The target is a blue copper protein-like protein from Caryophyllales.

Target sequence: MNKKLSTIAISYITILIYLGYAQVISSKVYTVGDNHGWGPGNDYSKWAKGKTFYKGDILVFHYAEGYSVDEVDAKRFKKCDSTYSLYSATDGNSSITLKKSGVHYFIGGLFNECSQGMNLTLTVN

Starting nanobody, numbered sequentially along its chain: EVQLVESGGGLVQAGGSLRLSCVASGISVASSVLAWYRQPPGNERDWVATIRYSNTPYADSVKGRFTVSRDNAKNTLYLQMNSLEPEDTATYYCWDYRRRIWGQGTLVTVSS

Predicted structure:
């Protein structure tokens, strides 16, 4: 009785620890652009290269006052049009949780900043 | 509370000039990031120019012909449009970047 209960309890505790550890692993935090931050004149496709994104992962954007981060659809991304966005922030330190699989598009600033490299495309698995 | 009002549009012949005004209330033009956009008939709106502090970039299609300026005492943003072409026909809008607010627009029609 005690030996079987102890084995079941250890297995249950191991499963709970694994589920907690898996939860931590599945919610990875990325600082977009690393130390360079989010701004015009950078290449965020290089930053994204070699990274794999999953639902629940968090993108952190650090940027100067007067800029933004906007999540937009493909049409708005191609035009660098931040005047209609799915999500928008201007607080200089923005965290965005990746909630849906598929391609996500992020732009910053107005047309001129976006076209100068303040843009990011990534795929969420 | 925040309001942007464009004016100065009208009918002008190709090669002519117009100056558009955007009068702001509830914000200070001196300390705001503002932009001019335009929407040609039947098309989506296009970026024209930004005024970000002392940086005033322009769309390639208007460089050398359009100039953005401001009068802080009047809390007004201007768009001077020279050498107008029929392709410049559009409704012109002022945009407050931080507040995500448009003005009502002013129509510019350039006849050939």
């Amino acid at each position: 009785m005690n030996k079987k209960l102890s084995t079941i309890a250890i297995s249950y505790i191991t499963i709970l620890i694994y589920l907690g550890y898996a939860q931590v692993i599945s919610s990875k935090v990325y600082t977009v652009g690393d130390n360079h931050g989010w701004g015009p004149g950078n290449d965020y496709s290089k930053w994204a290269k070699g990274k794999t994104f999953y639902k629940g992962d968090i993108l952190v954007f650090h940027y100067a006052e007067g800029y933004s981060v906007d999540e937009v659809d493909a049409k708005r991304f191609k035009k660098c049009d931040s005047t209609y966005s799915l999500y928008s922030a201007t607080d200089g330190n923005s965290s965005i949780t990746l909630k849906k699989s598929g391609v996500h598009y992020f732009i910053g600033g107005l047309f001129n900043e976006c076209s100068q490299g303040m843009n990011l495309t990534l795929t969420v698995n | 509370e925040v309001q942007l009002v464009e004016s100065g549009g009208g009918l002008v012949q190709a090669g002519g000039s117009l100056r558009l005004s955007c009068v702001a209330s509830g914000i200070s033009v001196a300390s705001s990031v503002l932009a001019w956009y335009r929407q040609p008939p039947g098309n989506e709106r296009d970026w024209v120019a930004t005024i970000r502090y002392s940086n005033t970039p322009y769309a390639d299609s208007v460089k050398g012909r359009f100039t953005v300026s401001r009068d802080n005492a009047k809390n007004t943003l201007y768009l001077q449009m020279n050498s107008l072409e029929p392709e410049d026909t559009a409704t012109y809008y002022c945009w407050d970047y931080r507040r995500r607010i448009w003005g009502q627009g002013t129509l510019v029609t350039v006849s050939s």

All structures and binding effects here are computed, not measured, and may be mistaken.

## Variant 1: R52N

R52N, in CDR2, badly underperforms the starting design in silico. Arg52 forms a salt bridge with the target's Glu113, hydrogen bonds to its Gly66 backbone and rests against its Tyr67. With asparagine, no reliable binding pose emerges. A short, neutral side chain probably cannot replace those interactions while the rest of the loop stays as it is.

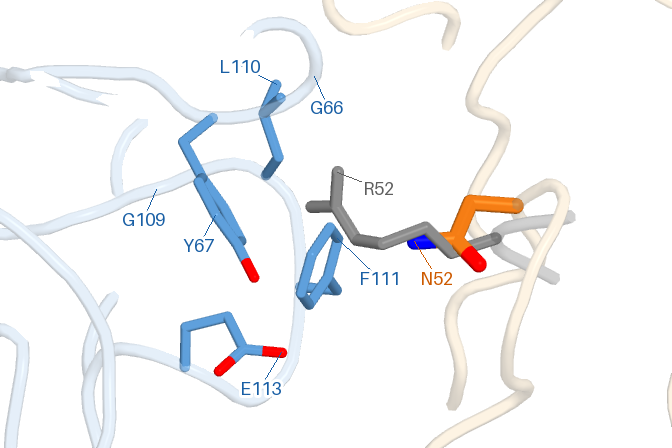
R52N, with the old side chain gray, the new one orange and target residues, including Gly66, Tyr67 and Glu113, blue. Each close-up shows one of several predicted models, with close polar atoms joined by dashes; the text follows the consensus of the predictions, so the two can differ.

## Variant 2: V33S and A35G

Together, the CDR1 changes V33S and A35G are expected to reduce affinity. Val33 and Ala35 only graze the target's Leu110, with Val33 also near its Gly66, yet shrinking both leaves the docking uncertain. They may supply useful nonpolar bulk or support the nanobody's fold, though their effects cannot be separated.

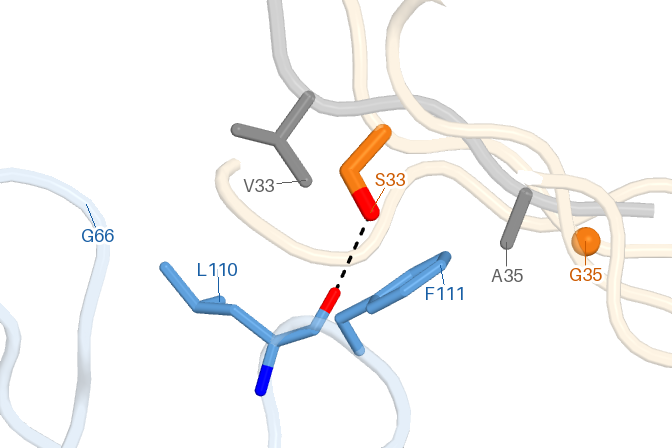
V33S and A35G beside target Gly66, Leu110 and Phe111.

## Variant 3: V33I

V33I outperforms the starting design in silico and becomes the incumbent. Isoleucine keeps valine's branched, hydrophobic character and adds a carbon, turning a glancing contact with target Gly66 into proper packing. The extra reach plausibly fills a small gap.

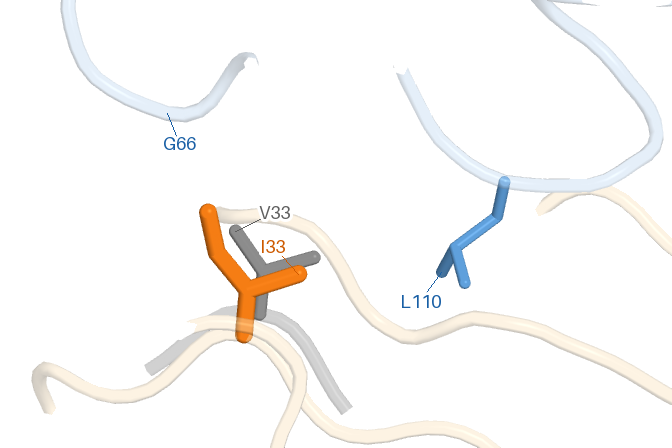
V33I with target Gly66 and Leu110.

## Variant 4: Y97N

Predicted affinity falls sharply with Y97N in CDR3. Tyr97 lies against the target's Tyr67, Ser68, Gly109 and Leu110, hydrogen bonding to Ser68 and the Gly109 backbone. Asparagine is polar too, but probably lacks the size to span these two target loops, and the variant finds no convincing pose.

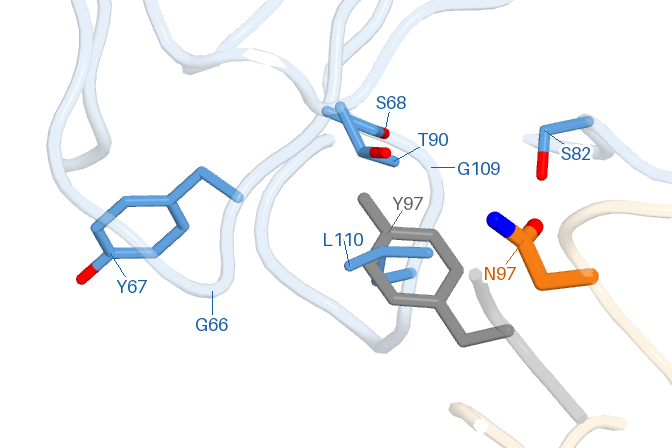
Y97N among target Tyr67, Ser68, Gly109 and Leu110.

## Variant 5: R100M

R100M, also in CDR3, underperforms the incumbent in silico by a wide margin. Arg100 makes a salt bridge to target Asp70 and hydrogen bonds to the target's Ser85, Ser88 and backbone at Ser82 and Thr83. Methionine is long but has no charge or hydrogen bond donor. No dependable complex is modelled, suggesting that length alone does not satisfy this polar patch.

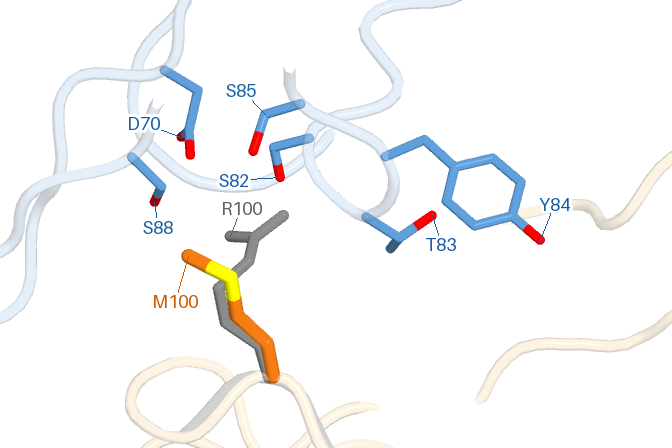
R100M laid onto the earlier pose, with target Asp70, Ser82, Thr83, Ser85 and Ser88.

## Variant 6: R100P

R100P is expected to reduce affinity greatly. Proline cannot reproduce arginine's network around target Asp70, and its ring may also distort the CDR3 backbone. Again the nanobody cannot be placed with confidence.

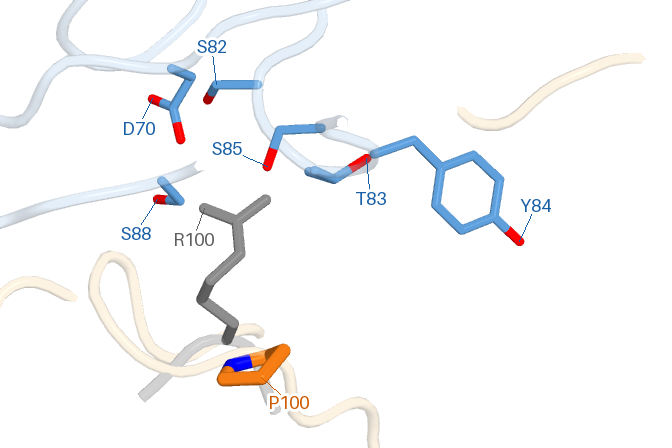
R100P laid onto the earlier pose, near target Asp70, Ser82 and Ser88.

## Variant 7: N55L

The CDR2 change N55L underperforms in silico. Neither side chain touches the target consistently, so local contacts do not explain the result. The pose shifts, however: binder Glu44 and Arg52 lose their salt bridges to target Lys75 and Glu113, and Ile33 leaves target Gly66. New contacts, including a hydrogen bond from Tyr97 to target Asp70, apparently do not compensate.

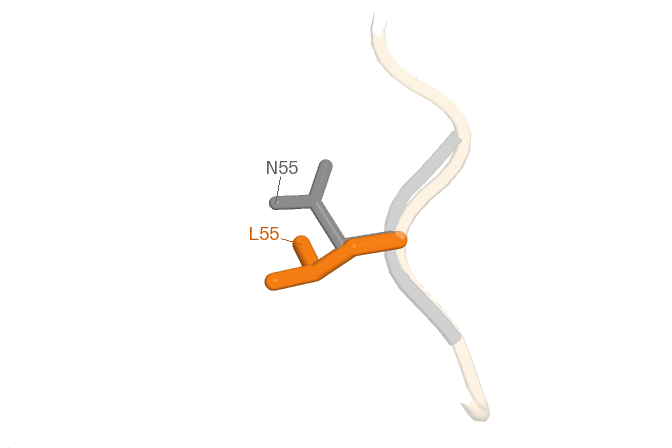
N55L with the old binder laid onto the new pose and no target residue close enough to draw.

## Variant 8: S54R, N55L and R100K

Combining S54R, N55L and R100K lowers predicted affinity, leaving the V33I design as the incumbent. Lys100 keeps the salt bridge to target Asp70 but lacks arginine's hydrogen bonds to the target's Ser88 and Thr83 backbone. In a shifted pose, Leu55 meets target Gly66, Arg54 finds no lasting partner, and binder Thr50 comes off target Leu110. The thinner network at position 100 may contribute, but N55L already underperforms alone, so lysine cannot be singled out.

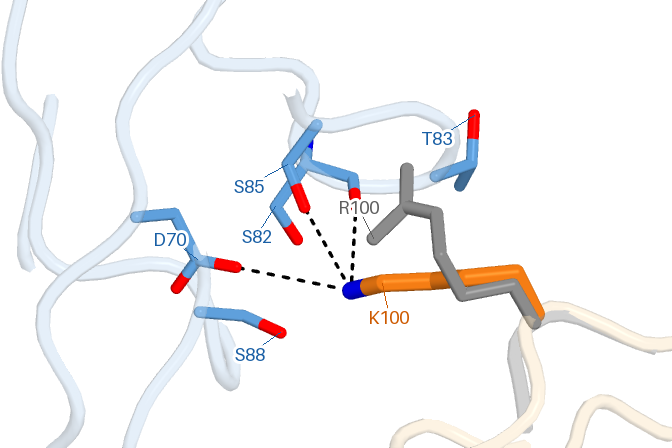
R100K near target Asp70, Ser82 and Ser85, with the old binder laid onto the new pose.

## Variant 9: R52N and P57G

Pairing R52N with P57G in CDR2 is expected to enhance affinity greatly, and both changes join the incumbent. Arg52's salt bridge to target Glu113 and Pro57's contact with target Asn112 disappear, and the new residues merely brush the surface.

The gain seems to come from how the nanobody resettles. Its Thr50 now hydrogen bonds to the backbone of target Leu110 and presses on target Phe111, while Ile33 moves from target Gly66 to Leu110. Tyr97 gives up its hold on the target's Tyr67 and Ser68 backbone. Since R52N alone badly hurts the starting design, a small, flexible glycine may be what permits this fit, although P57G is not tested alone.

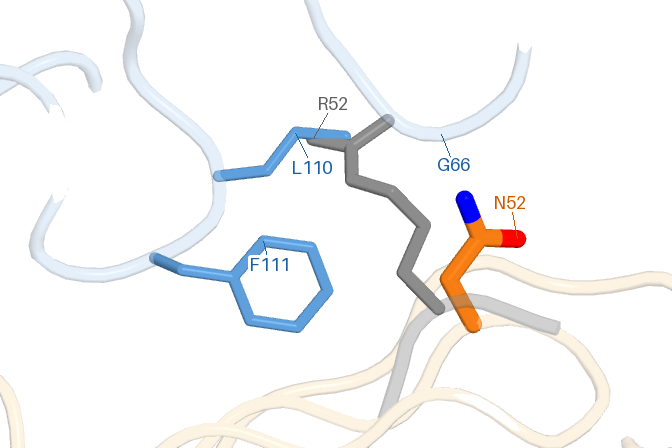
R52N near target Gly66, Leu110 and Phe111, with the old binder laid onto the new pose.

## Variant 10: S54R

S54R leaves predicted affinity about the same and is not kept. Where serine has no steady partner, Arg54 forms a salt bridge with target Glu65, and Asn52 gains a hydrogen bond to the target's Gly66 backbone. The cost of ordering and desolvating a flexible, charged side chain may cancel these gains.

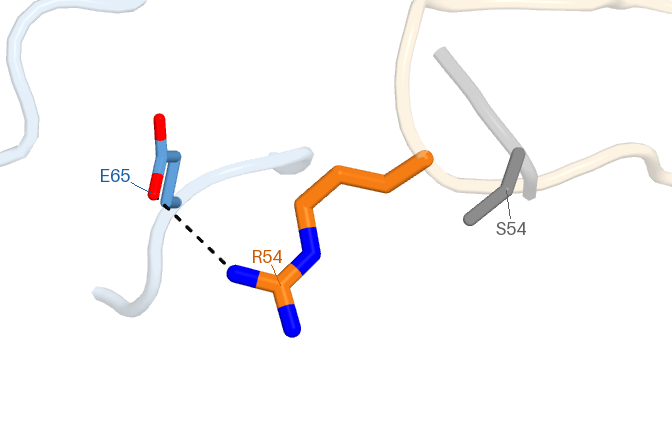
S54R with target Glu65.

## Variant 11: Y97V

With Y97V, the design falls far behind the incumbent in silico. In the current pose, Tyr97 hydrogen bonds to target Asp70 and lies against that residue and the target's Thr90 and Leu110. Valine retains only the Leu110 contact, which suggests that the site needs reach and a polar tip as well as hydrophobic surface.

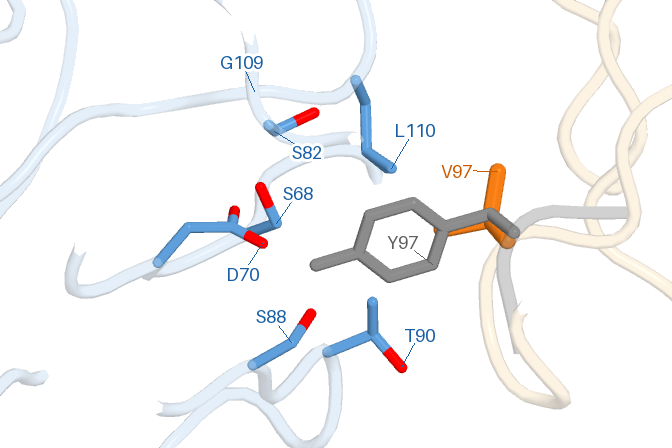
Y97V with target Asp70, Thr90 and Leu110.

## Variant 12: Y53K, S54R and N55L

The CDR2 trio Y53K, S54R and N55L outperforms the incumbent in silico and is carried forward. Whereas Asn55 only skims target Phe111, Leu55 nestles against the target's Gly66, Tyr67 and Phe111. Arg54 lies along target Glu65 and Gly66, Asn52 hydrogen bonds to that glycine's backbone, and position 53 still makes no steady contact.

Leucine against two aromatic rings is an appealing explanation, and the different pose could be why N55L hurts in variant 7. Still, only S54R is tested alone in this background, with no clear effect, so the credit belongs to the combination.

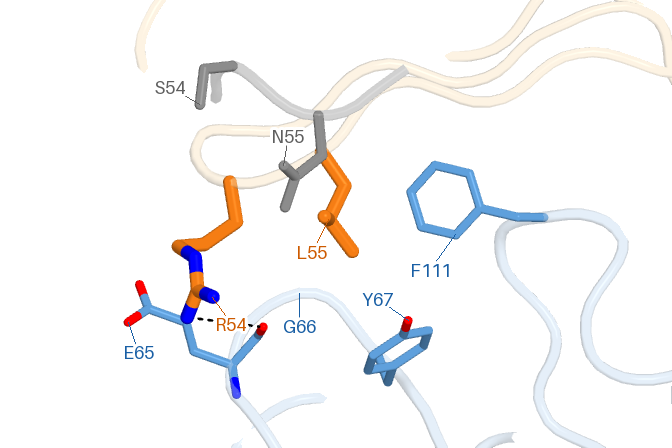
N55L and S54R with target Glu65, Gly66, Tyr67 and Phe111.

## Variant 13: Y97T and R100L

A large loss of affinity is predicted for Y97T with R100L. Thr97 reaches only target Leu110, and Leu100 makes no sustained contact, so target Asp70 loses both CDR3 partners. Binder Trp102 picks up target Tyr84, apparently a poor substitute.

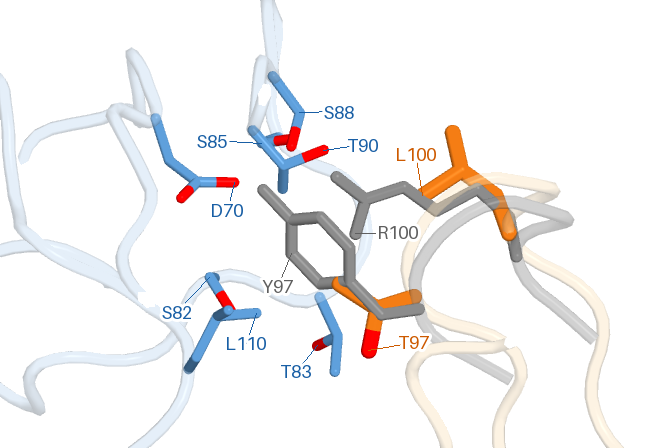
Y97T and R100L with target Asp70, Ser88, Thr90 and Leu110.

## Variant 14: Y97R

Y97R heavily underperforms in silico. Arg97 forms a salt bridge with target Asp70, hydrogen bonds to the target's Ser82 and Ser88, and still touches its Leu110. However, tyrosine's packing against target Asp70, Ser88 and Thr90 is gone, and binder Arg54 and Leu55 each lose some contact. The flat ring probably fits better than another positive charge beside Arg100.

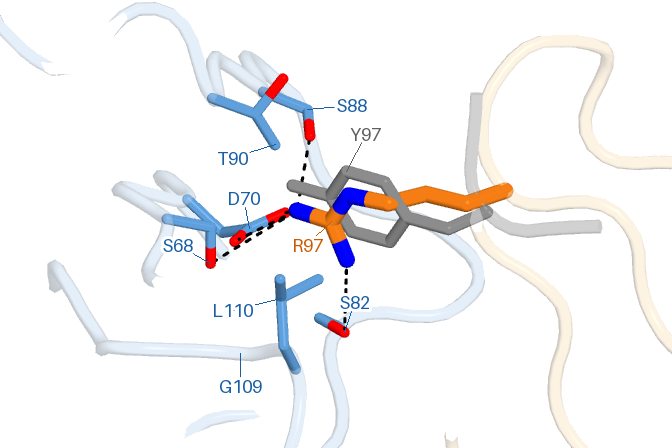
Y97R with target Asp70, Ser82, Ser88 and Leu110.

## Variant 15: G57A

G57A is expected to reduce affinity steeply. The added methyl group presses on target Phe111, which glycine hardly reaches, but Arg54 loses target Gly66 and Leu55 loses target Tyr67. Even this small side chain may prop CDR2 away from the surface, or the loop may need a backbone shape that favors glycine.

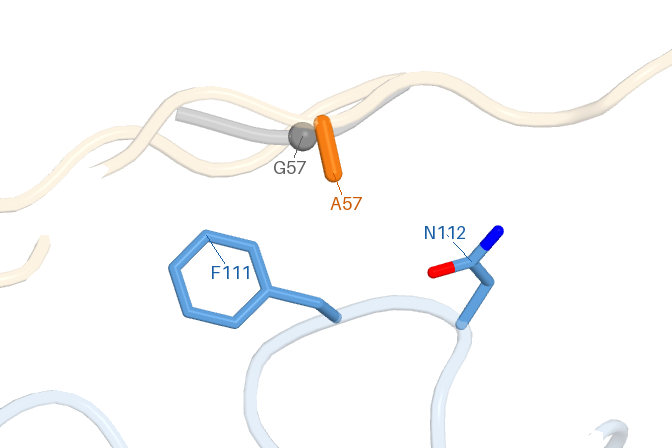
G57A beside target Phe111 and Asn112.

## Variant 16: L55I, W95L and Y97D

The combination of L55I, W95L and Y97D underperforms severely in silico, with no trustworthy pose. It reshapes the side chain facing target Tyr67 and Phe111, removes the ring resting on target Thr83, and replaces the tyrosine bonded to target Asp70 with another acid. Charge repulsion is plausible, but the changes are not separated.

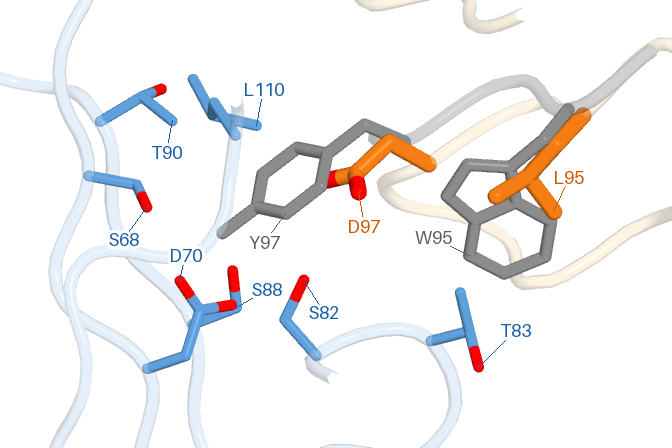
Y97D and W95L with target Asp70, Thr83, Thr90 and Leu110.

## What the predictions favor

The best design is variant 12, which carries V33I, R52N, Y53K, S54R, N55L and P57G. It far outperforms the start in silico, and its interface is modelled with confidence.

Final sequence: EVQLVESGGGLVQAGGSLRLSCVASGISVASSILAWYRQPPGNERDWVATINKRLTGYADSVKGRFTVSRDNAKNTLYLQMNSLEPEDTATYYCWDYRRRIWGQGTLVTVSS

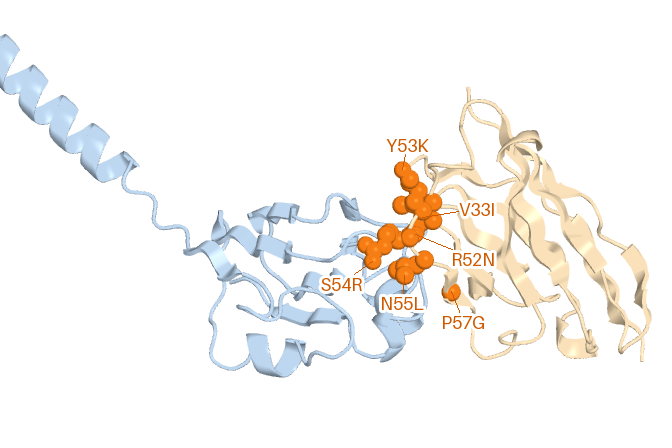
The final complex, with the target pale blue, the binder pale orange and the changed side chains as orange spheres.

At the polar patch around target Asp70, the predictions favor tyrosine at binder position 97, for its broad ring and hydroxyl, and arginine at 100, for its charge and hydrogen bond donors. Nearby, the binder's aromatic Tyr37, Trp95 and Trp102 rest on target Thr83, though none is tested individually.

Around the target's Tyr67, Leu110 and Phe111, they favor close, largely hydrophobic packing from binder Ile33, Trp47, Thr50 and Leu55, with Thr50 and Asn52 hydrogen bonding to the target backbone. This fit appears to depend on context: Asn52 is favored alongside Gly57, and Leu55 only in that remodelled loop, together with Lys53 and Arg54.

The changes to avoid, by these predictions, are replacing Tyr97, removing the charge at 100, shrinking 33 and 35 together, and adding even a methyl group to Gly57. A new salt bridge is no guarantee either, since those from positions 54 and 97 bring no predicted gain in affinity.